Researcher: The target is GTPase HflX from Stieleria varia, a member of a family of ribosome-associated bacterial GTPases; the sequence may cover only one domain. The binder is an antibody Fv, numbered sequentially along each chain.

Target sequence: MKVSESDVAGTRCIIAGLVSAKDKDAPQHIDEVEAMLTRLGATVVGRVVQRRGVSSAKKPGGVTKMNAPLRAATIIGAGKVDELAAMASDRQADTVIFVNPLKTSQESRLKEITGCRVLSLG

Starting design: VH: QVQLVQSGAEVVKPGASVKVSCKASGYNIKNYNLHWVRQAPGQGLEWIGSIFHLEGEINYAQKFQGRATLTVDTSISTAYMELSRLRSDDTAVYYCTRGGGYPRQPFQVWGKGTTVTVSS VL: DIVMTQTPLSLSVTPGQPASISCKSSQSLVSEFGTNFLSWYLQKPGQSPQSLIYKASKRASGVPDRFSGSGSGTDFTLKISRVEAEDVGVYYCGQTYKPPHTFGSGTKVEIK

Co-folded model of the target and the binder:
């Protein structure tokens, strides 16, 4: 999904989502998302990114699930959703930039809990 | 930091209109639902309507439909509530209050109010 | 329209004693996701309303922990564990579940 200047210019946003612990490029990708949002005129006020702790591409004999949601309703765990909502309130965020694909029901749930617009990059 | 600064008190005659302003600072006014609530002397709170500029959504309580007009000028970060055909029972303090970036959110930040007195 | 019924209409409290205010809605305020869109506001004398509690039980920023909210569906309660002089004013419940948004008639809290 592409995010345009008209989508985010003048917003105060939090970058959120789920990443695999095995994805060595995840920290750089989040940095690049922040840089892109800043170039488009957003103010990034925080990050709430959960690492999936059981994923490893190199475990013997195993195939690890990558990017599988921790919760069907929100992708990220209940504690992280609470952290996201608290951060949004504390830092006056109006928009959550979610790095994973979201179903309509997941998007609605996150919007309701955080009180923010939710835009998915997935 | 987030503030809503309202225009000063108004004294108007019955049948006239009034336009109250609400200047937002500390956030982008287009990205939040903005509500108008009034309070007649000695009375409780009454919701007039809301405007969510980003979504192009405007709602009015039925009592005010056709008399109230809500607008936002994003270039000066200011919302307006205009109420026409004023009657003496429109005498009240008029508040702007900010909701959230999604419907159903609470009234998070309140202006200090604008007293409108309708007097012959 | 959702009718909000608040009781009592007034309360006179000795400083340091608890206070409890009830709010009942004519319709459920619970979303399909289990969120209650019920808020509590305080209007101190001569001031605009200020947010105390939202989503039935969450304290707004800067609100002391002596304030707590509870309830779900149609029945909600605000409690002040120890009333202080600065808590004097009119307390309103309000719903943002659906337009037109509506408020209770208010509960005036005074120090005895």
């Amino acid at each position: 999904m592409k995010v345009s200047e008209s989508d985010v210019a003048g917003t105060r946003c939090i970058i959120a989502g789920l990443v695999s612990a095995k994805d060595k490029d995840a920290p750089q990708h989040i940095d690049e998302v922040e840089a892109m949002l800043t170039r488009l005129g957003a103010t990034v006020v925080g990050r709430v990114v959960q690492r999936r702790g059981v994923s490893s591409a190199k475990k013997p004999g195993g195939v690890t699930k990558m990017n599988a949601p921790l919760r069907a309703a929100t992708i990220i765990g209940a504690g992280k959703v609470d952290e996201l909502a608290a951060m949004a309130s504390d830092r006056q965020a109006d928009t959550v930039i979610f790095v994973n694909p979201l179903k309509t029901s997941q998007e609605s749930r996150l919007k309701e809990i955080t009180g923010c617009r939710v835009l998915s990059l997935g | 930091q987030v503030q809503l600064v309202q225009s000063g008190a108004e004294v108007v005659k019955p049948g006239a209109s009034v336009k109250v302003s609400c200047k937002a600072s500390g956030y982008n006014i287009k990205n939040y639902n903005l509500h108008w609530v009034r309070q007649a002397p000695g009375q409780g709170l009454e919701w007039i309507g809301s405007i969510f500029h980003l979504e192009g959504e405007i709602n009015y309580a039925q009592k005010f439909q056709g008399r109230a007009t809500l607008t936002v000028d994003t270039s000066i970060s200011t919302a307006y509530m205009e109420l026409s055909r004023l009657r003496s029972d429109d005498t009240a303090v008029y508040y702007c209050t900010r909701g959230g970036g999604y419907p159903r959110q609470p009234f998070q930040v309140w202006g200090k109010g604008t007293t409108v007195t309708v007097s012959s | 329209d959702i009718v909000m019924t608040q009781t009592p209409l007034s309360l006179s409290v000795t400083p340091g004693q608890p206070a409890s205010i009830s709010c009942k809605s004519s319709q459920s305020l619970v979303s399909e996701f289990g969120t209650n869109f019920l808020s509590w506001y305080l209007q101190k004398p001569g001031q605009s309303p200020q947010s105390l509690i939202y989503k039935a039980s969450k304290r707004a920023s800067g609100v002391p922990d002596r304030f707590s909210g509870s309830g779900s569906g149609t029945d909600f309660t605000l409690k002040i564990s120890r009333v202080e002089a600065e808590d004097v004013g009119v307390y309103y419940c309000g719903q943002t579940y659906k337009p037109p948004h509506t408020f209770g008639s208010g509960t005036k809290v005074e120090i005895k």

How does this starting design sit on the target?

Modeller: Everything here about structure and binding is inferred by computation; none of it is observed in an experiment. In the model, the heavy-chain covers target loops around Gly10, Asp94 and Gly115, plus Arg117 on a strand. Its Asn28 side chain hydrogen-bonds to the backbone of target Gly10, Asn31 and Tyr32 sit at Asp94, Leu54 lies against Arg117, and Gly101, Tyr102 and Gln105 gather near Gly115. The light-chain sits on the target helix carrying Ser108, Arg109 and Glu112. Ser31, Phe33, Thr35 and Phe37 line up there, and Lys55 reaches the backbone of Glu112 and Ile113.

Researcher: Round 1 makes one mutation, light-chain p.Phe33Tyr, in CDR-L1. How does it fare?

Modeller: It is a poorer predicted binder, so the baseline stays as it is. Phe33 rests its ring on target Ser108, Arg109 and Glu112, while its backbone hydrogen-bonds to Arg109. The Tyr33 variant has no reliable modelled placement, so its new contacts can't be read. The aromatic ring is kept and only a hydroxyl is added, and the contacts don't show why that should hurt.

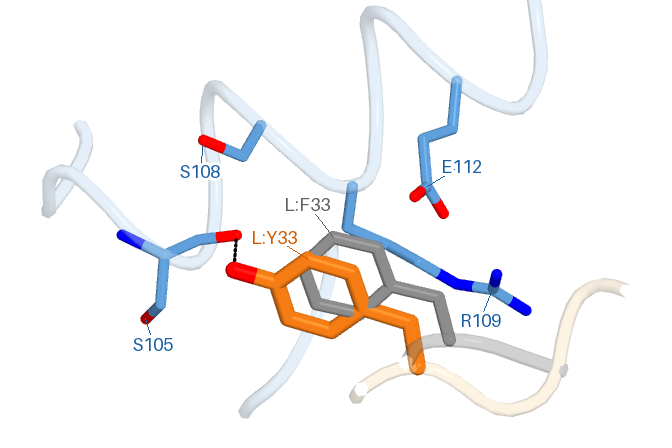
Light-chain p.Phe33Tyr, with the old side chain in gray, the new one in orange and target residues Ser105, Ser108, Arg109 and Glu112 in blue. Throughout, dashed lines are the polar contacts of just the one model drawn; some don't hold up in repeat predictions, and the text doesn't count them.

Researcher: Round 2 turns to CDR-H3 with heavy-chain p.Gly101Thr. What happens?

Modeller: It ranks lower, and the baseline holds. Gly101 pairs with target Gly115, backbone to backbone. With Thr101 the model no longer settles on a trustworthy arrangement. A likely reason is size: glycine has no side chain to accommodate, and threonine brings a branched one to a close contact.

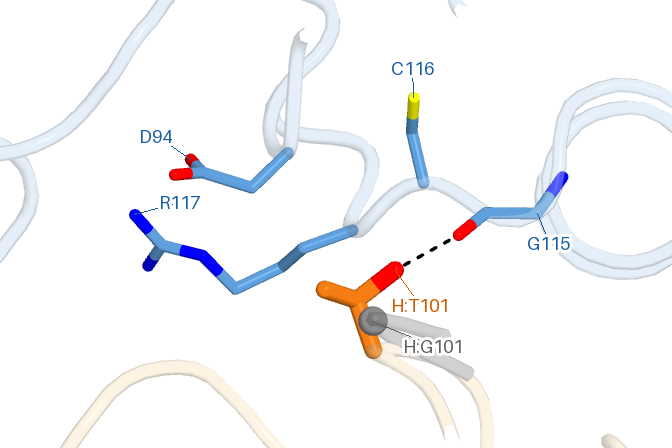
Heavy-chain p.Gly101Thr beside target residues Asp94, Gly115, Cys116 and Arg117.

Researcher: Round 3 combines heavy-chain p.Asn28Thr, p.Gly101Leu and p.Tyr102Ile with light-chain p.Gly34Ala. Where does that land?

Modeller: Predicted binding is weaker, and the set is dropped. In the baseline, Asn28 holds the backbone of target Gly10, Gly101 pairs with Gly115, and Tyr102 lies over Lys111, Glu112 and Gly115; light-chain Gly34 has no steady contact. The combined variant can't be placed with confidence. Leucine at 101 is again a bulkier side chain, which may contribute, but nothing separates the four mutations.

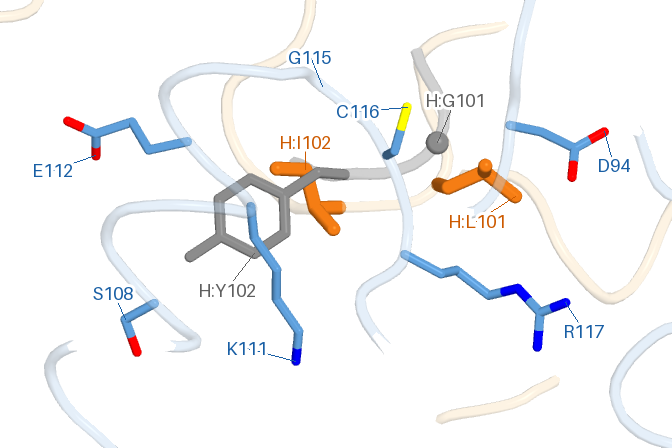
Heavy-chain p.Tyr102Ile and p.Gly101Leu near target residues Asp94, Ser108, Lys111, Glu112, Gly115, Cys116 and Arg117.

Researcher: Round 4 is heavy-chain p.Tyr32Phe, in CDR-H1. Does the hydroxyl matter?

Modeller: The mutation gives a predicted gain and becomes the new baseline. Tyr32 hydrogen-bonds to the backbone of target Ala93 and packs against Asp94. Phe32 gives up that hydrogen bond but keeps the packing, and elsewhere heavy-chain Gln105 picks up a hydrogen bond to the backbone of Glu112. The ring seems to matter more here than the hydroxyl, though that is an inference.

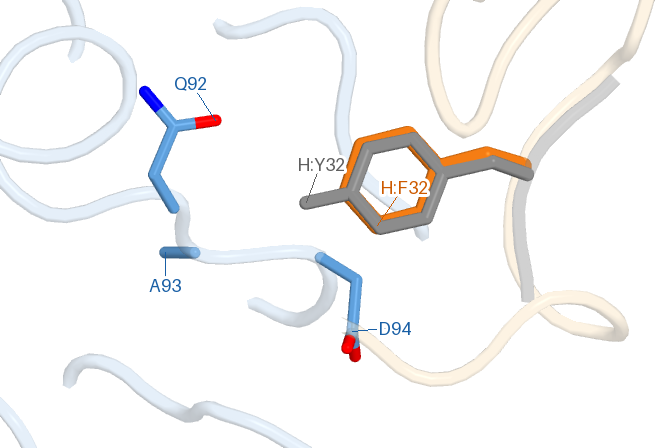
Heavy-chain p.Tyr32Phe with target residues Gln92, Ala93 and Asp94.

Researcher: Round 5 returns to the light-chain with p.Phe33Arg. What does a charged residue do there?

Modeller: It is a far poorer predicted binder, and the baseline is unchanged. The phenylalanine's broad contact with Ser108, Arg109 and Glu112 has no dependable replacement in the model. A probable cause is charge: the new arginine comes near target Arg109, and two positive groups repel.

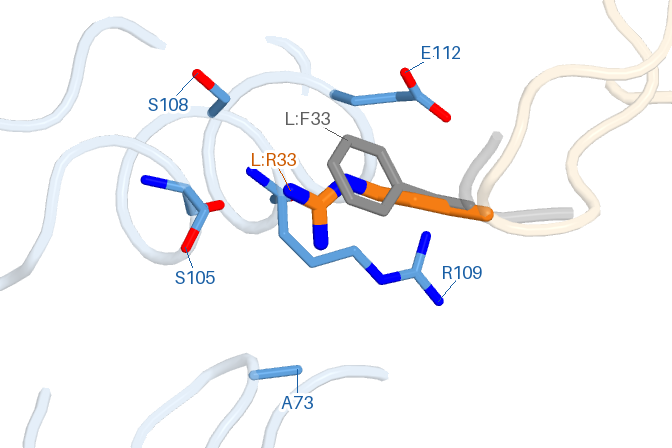
Light-chain p.Phe33Arg, laid onto the earlier design's pose, with target residues Ala73, Ser105, Ser108, Arg109 and Glu112.

Researcher: Round 6 is heavy-chain p.Gln105Gly, in CDR-H3. How does the design respond?

Modeller: With a large predicted loss, so Gln105 stays. In the baseline its side chain hydrogen-bonds to the backbone of target Glu112 and packs against Gly115. The variant gives no reliable pose, but glycine has no side chain with which to make either contact, which probably accounts for much of the drop.

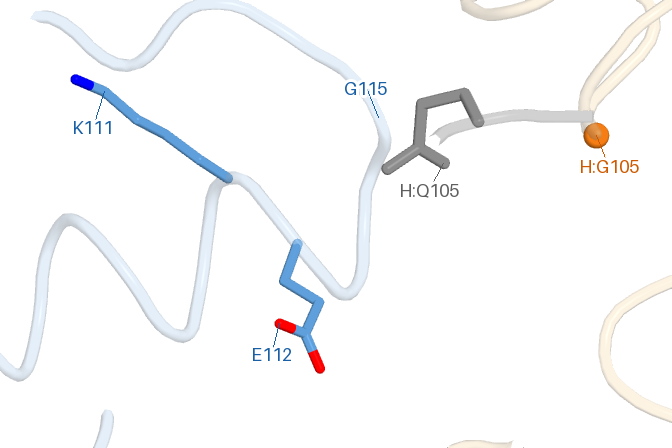
Heavy-chain p.Gln105Gly, laid onto the earlier design's pose, near target residues Lys111, Glu112 and Gly115.

Researcher: Round 7 swaps one polar residue for another in CDR-L1: light-chain p.Thr35Asn. Are they interchangeable?

Modeller: Not according to the prediction, which ranks the variant lower; the baseline remains. Thr35 both hydrogen-bonds to and packs on target Glu112. Asn35 keeps the hydrogen bond but loses the packing, perhaps because it lacks threonine's methyl group. Meanwhile heavy-chain Tyr102 gains a hydrogen bond to Glu112, and Gln105 loses its own to that residue's backbone.

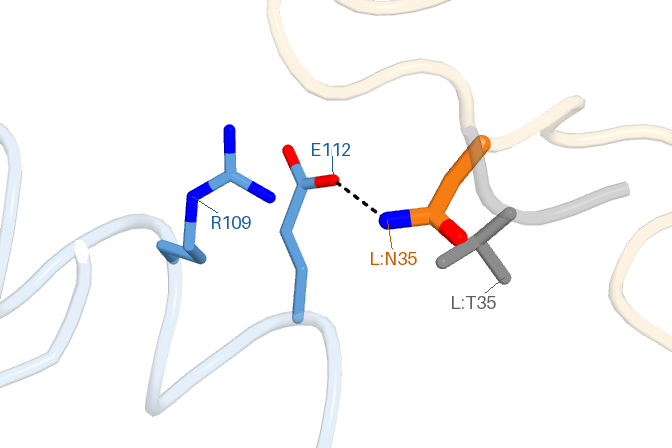
Light-chain p.Thr35Asn with target residues Arg109 and Glu112.

Researcher: Round 8 joins heavy-chain p.Asn28Ala to light-chain p.Phe37Tyr, p.Tyr54Gln and p.Lys55Leu. What is the result?

Modeller: Predicted binding is much weaker, and none of the four is kept. Asn28 and light-chain Lys55 both use their side chains to hydrogen-bond to target backbone, at Gly10 and at Glu112 and Ile113 respectively. Phe37 packs on Glu112, while framework Tyr54 has no steady contact. No confident arrangement emerges for the variant. Alanine and leucine can't form side-chain hydrogen bonds, a plausible part of the loss, but the mutations aren't tested apart.

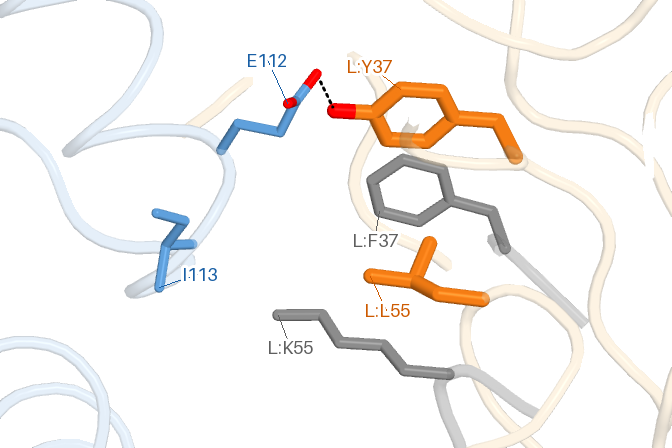
Light-chain p.Phe37Tyr and p.Lys55Leu with target residues Glu112 and Ile113.

Researcher: Round 9 places a positive charge in CDR-H2: heavy-chain p.Leu54Arg. Target Arg117 is close by, so how does it do?

Modeller: It ranks higher and is carried forward as the baseline. Leu54 packs on target Arg117, and Arg54 still does, despite the like charge. Heavy-chain Tyr102 also gains a backbone-to-backbone hydrogen bond with Gly115. The contacts don't fully explain the improvement, since the nearby positive charges alone would argue against it.

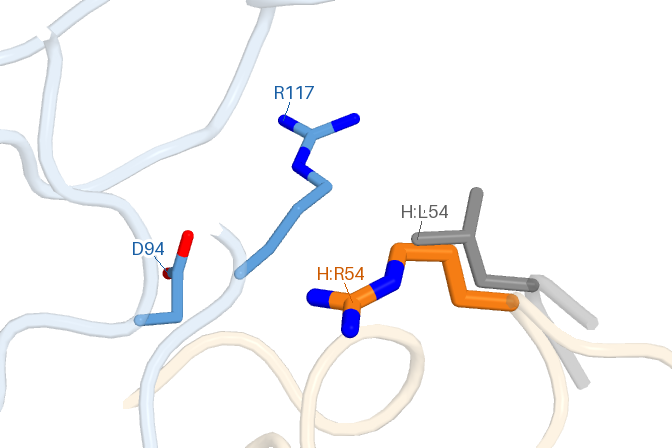
Heavy-chain p.Leu54Arg with target residues Asp94 and Arg117.

Researcher: Round 10 changes only the heavy-chain, at p.Asn28Thr, p.Phe32Val, p.Arg54Phe and p.Gln105Tyr. Better or worse?

Modeller: Far worse by prediction, so the baseline keeps all four original residues. They hold Gly10's backbone, Asp94, Arg117 and Gly115 in turn, and the variant offers no trustworthy pose to compare. Valine lacks the ring that Phe32 lays against Asp94, which may be one factor; the round can't say how much each mutation costs.

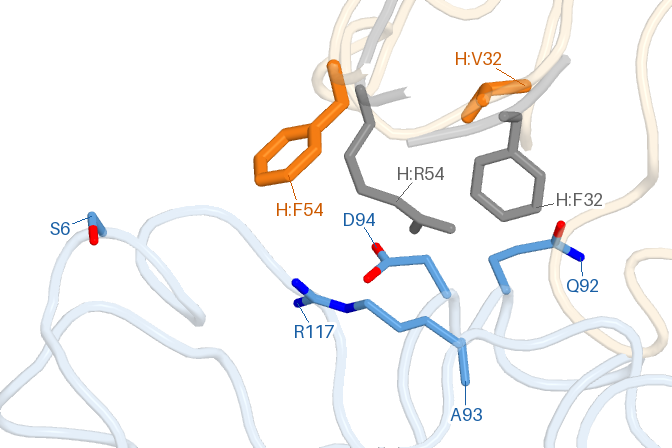
Heavy-chain p.Arg54Phe and p.Phe32Val, laid onto the earlier design's pose, near target residues Ser6, Gln92, Ala93, Asp94 and Arg117.

Researcher: Round 11 revisits CDR-H3 with the smallest step up from glycine, heavy-chain p.Gly101Ala. Is there room for it?

Modeller: The ranking is essentially level, so the baseline isn't replaced. Ala101 packs on target Cys116, but the backbone pairing with Gly115 no longer appears. Around it, Asn31 gains a hydrogen bond to the backbone of Gly10, Arg54 gains one to the backbone of Ser6, and Phe52 packs on Arg117. Against that, Val2 and Arg98 lose their contacts with Gln92. These gains and losses may roughly cancel.

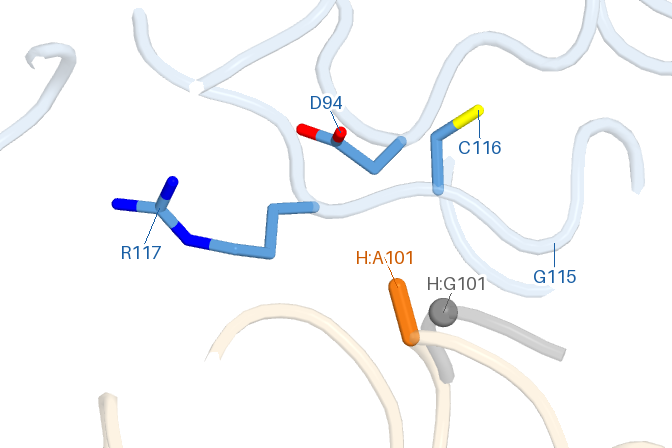
Heavy-chain p.Gly101Ala with target residues Asp94, Gly115, Cys116 and Arg117.

Researcher: Round 12 puts p.Gly101Ala together with heavy-chain p.Phe52Tyr and p.Pro106Asn, and light-chain p.Phe33Tyr. What does the combination do?

Modeller: It is a better predicted binder, and all four mutations enter the baseline. Ala101 now keeps the backbone pairing with Gly115 and also packs on Cys116. Light-chain Tyr33 covers the same helix residues as Phe33 and adds Ser105. Tyr52 only grazes Arg117, and Asn106, like Pro106, has no steady contact. Arg54 gains hydrogen bonds to the backbone of Ser6 and Ala9, and Asn31 gains one to that of Gly10, while Gln105 loses its packing on Gly115. The added polar contacts may help. Ala101 alone is neutral on this same baseline, and Tyr33 alone is poorer on the starting design, so the gain can't be pinned on any one mutation.

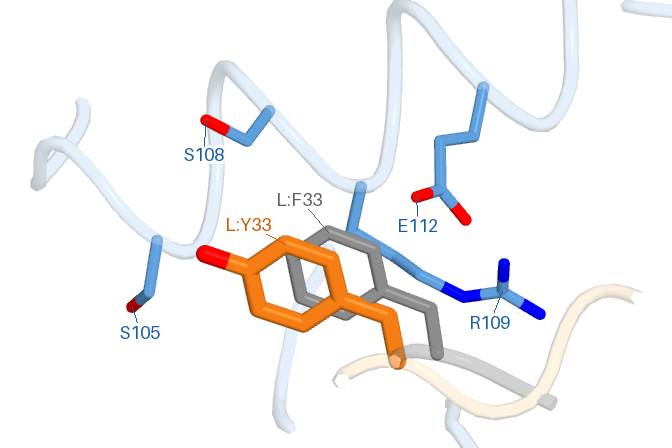
Light-chain p.Phe33Tyr with target residues Ser105, Ser108, Arg109 and Glu112.

Researcher: Round 13 takes heavy-chain p.Phe32Val, p.Tyr52Phe and p.Arg104Trp with light-chain p.Lys55Arg. How does it compare?

Modeller: It ranks far lower, and the baseline stands. Val32 scarcely meets Asp94, where Phe32 packs, and Phe52 has no steady contact. Trp104 does pack on Glu112, which Arg104 hardly meets. Light-chain Arg55 packs on Ile113 and hydrogen-bonds to its backbone but drops the bond to that of Glu112. Elsewhere, Asn28 packs on Gly10 instead of hydrogen-bonding to its backbone, Asn31 loses its hydrogen bond to Asp94, and Arg54 loses the one to Ser6. Gly26 and Arg98 gain hydrogen bonds, to Arg12 and to the backbone of Gln92. The lost polar contacts may outweigh what is gained, though the contributions remain tangled.

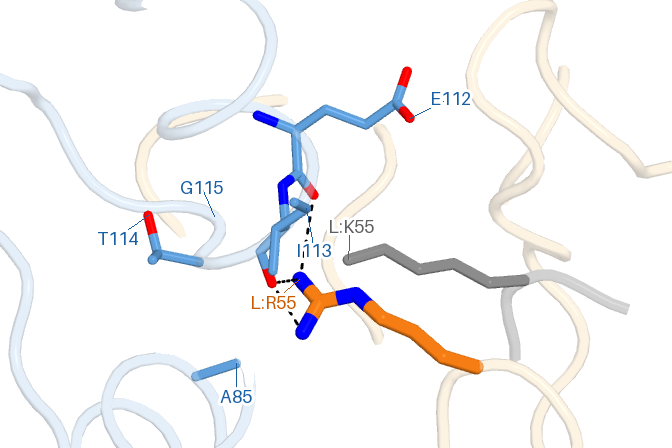
Light-chain p.Lys55Arg with target residues Ala85, Glu112, Ile113, Thr114 and Gly115.

Researcher: Round 14 has heavy-chain p.Asn28Leu, p.Arg98Phe and p.Ala101Gly, plus light-chain p.Tyr33Gly. What follows?

Modeller: A large predicted loss, with the baseline untouched. Asn28 and Arg98 hydrogen-bond to the backbone of Gly10 and to Gln92, Ala101 sits at Gly115 and Cys116, and Tyr33 spreads over the helix. The variant has no dependable pose. Glycine at light-chain 33 removes the aromatic side chain entirely, a likely contributor, but the four changes can't be separated.

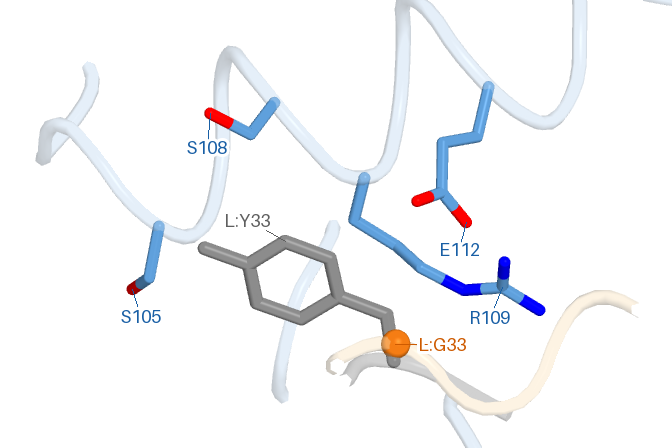
Light-chain p.Tyr33Gly, laid onto the earlier design's pose, with target residues Ser105, Ser108, Arg109 and Glu112.

Researcher: Round 15 pairs heavy-chain p.Arg54Tyr and p.Arg104Lys with light-chain p.Phe37Ser and p.Lys55Tyr. What does the prediction say?

Modeller: Predicted binding is far weaker, and the baseline is retained. Arg54 hydrogen-bonds to the backbone of Ser6, Asp7 and Ala9; Tyr54 loses all of that, though it packs on and hydrogen-bonds to Arg117. Lys104 has no steady contact, Ser37 gives up the packing on Glu112, and Tyr55 keeps only the hydrogen bond to Glu112's backbone, not Ile113's. Tyr102 gains a hydrogen bond to Glu112. Serine is small and has no ring to replace phenylalanine's, which may add to the loss, but no single mutation can be blamed.

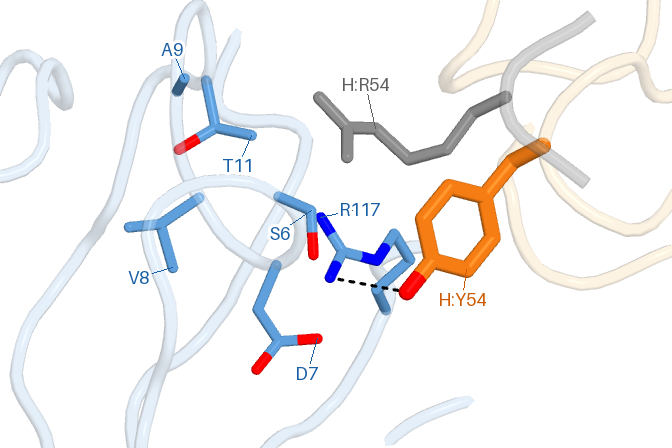
Heavy-chain p.Arg54Tyr with target residues Ser6, Asp7, Val8, Ala9, Thr11 and Arg117.

Researcher: Which design ends up as the overall best?

Modeller: The one from round 12. It carries heavy-chain p.Tyr32Phe, p.Phe52Tyr, p.Leu54Arg, p.Gly101Ala and p.Pro106Asn, with light-chain p.Phe33Tyr. It ranks far higher than the starting design, and its modelled interface is confident, but whether it really binds is unknown.

Final design: VH: QVQLVQSGAEVVKPGASVKVSCKASGYNIKNFNLHWVRQAPGQGLEWIGSIYHREGEINYAQKFQGRATLTVDTSISTAYMELSRLRSDDTAVYYCTRGGAYPRQNFQVWGKGTTVTVSS VL: DIVMTQTPLSLSVTPGQPASISCKSSQSLVSEYGTNFLSWYLQKPGQSPQSLIYKASKRASGVPDRFSGSGSGTDFTLKISRVEAEDVGVYYCGQTYKPPHTFGSGTKVEIK

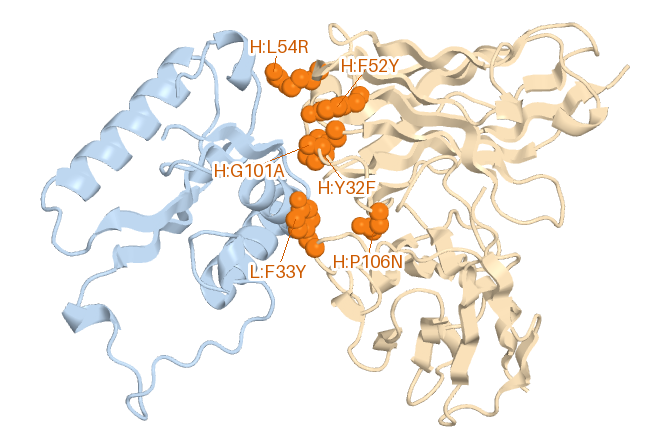
The whole final complex, with the target in pale blue, the binder in pale orange and the side chains that differ from the start as orange spheres.

Researcher: So what does this target want from a binder?

Modeller: On the helix around target Glu112, the predictions favor an aromatic residue at light-chain 33. Arginine there is strongly disfavored on its own, and the choice between Phe and Tyr seems to depend on the rest of the design. Thr35 is preferred to asparagine. Phe37 and Lys55 are best kept, since every set replacing them ranks far lower, but those sets never isolate either position.

On the heavy-chain, position 32 favors a phenylalanine ring against Asp94; valine appears only in losing combinations. Position 54 favors arginine over leucine, and in the final model it reaches the backbone of the loop from Ser6 to Ala9. Phe and Tyr there are untested alone. Position 101 calls for something small, glycine or alanine, because threonine alone ranks lower and leucine fails in company. Gln105 should keep its side chain: glycine costs a great deal, even though the final model shows no steady contact for the glutamine. Asn28 is worth keeping for its hold on Gly10's backbone, with the caution that its replacements are only ever tested in groups.

What the predictions warn against, then, is positive charge at light-chain 33, bulk at heavy-chain 101, and wholesale changes to residues already holding the target's backbone.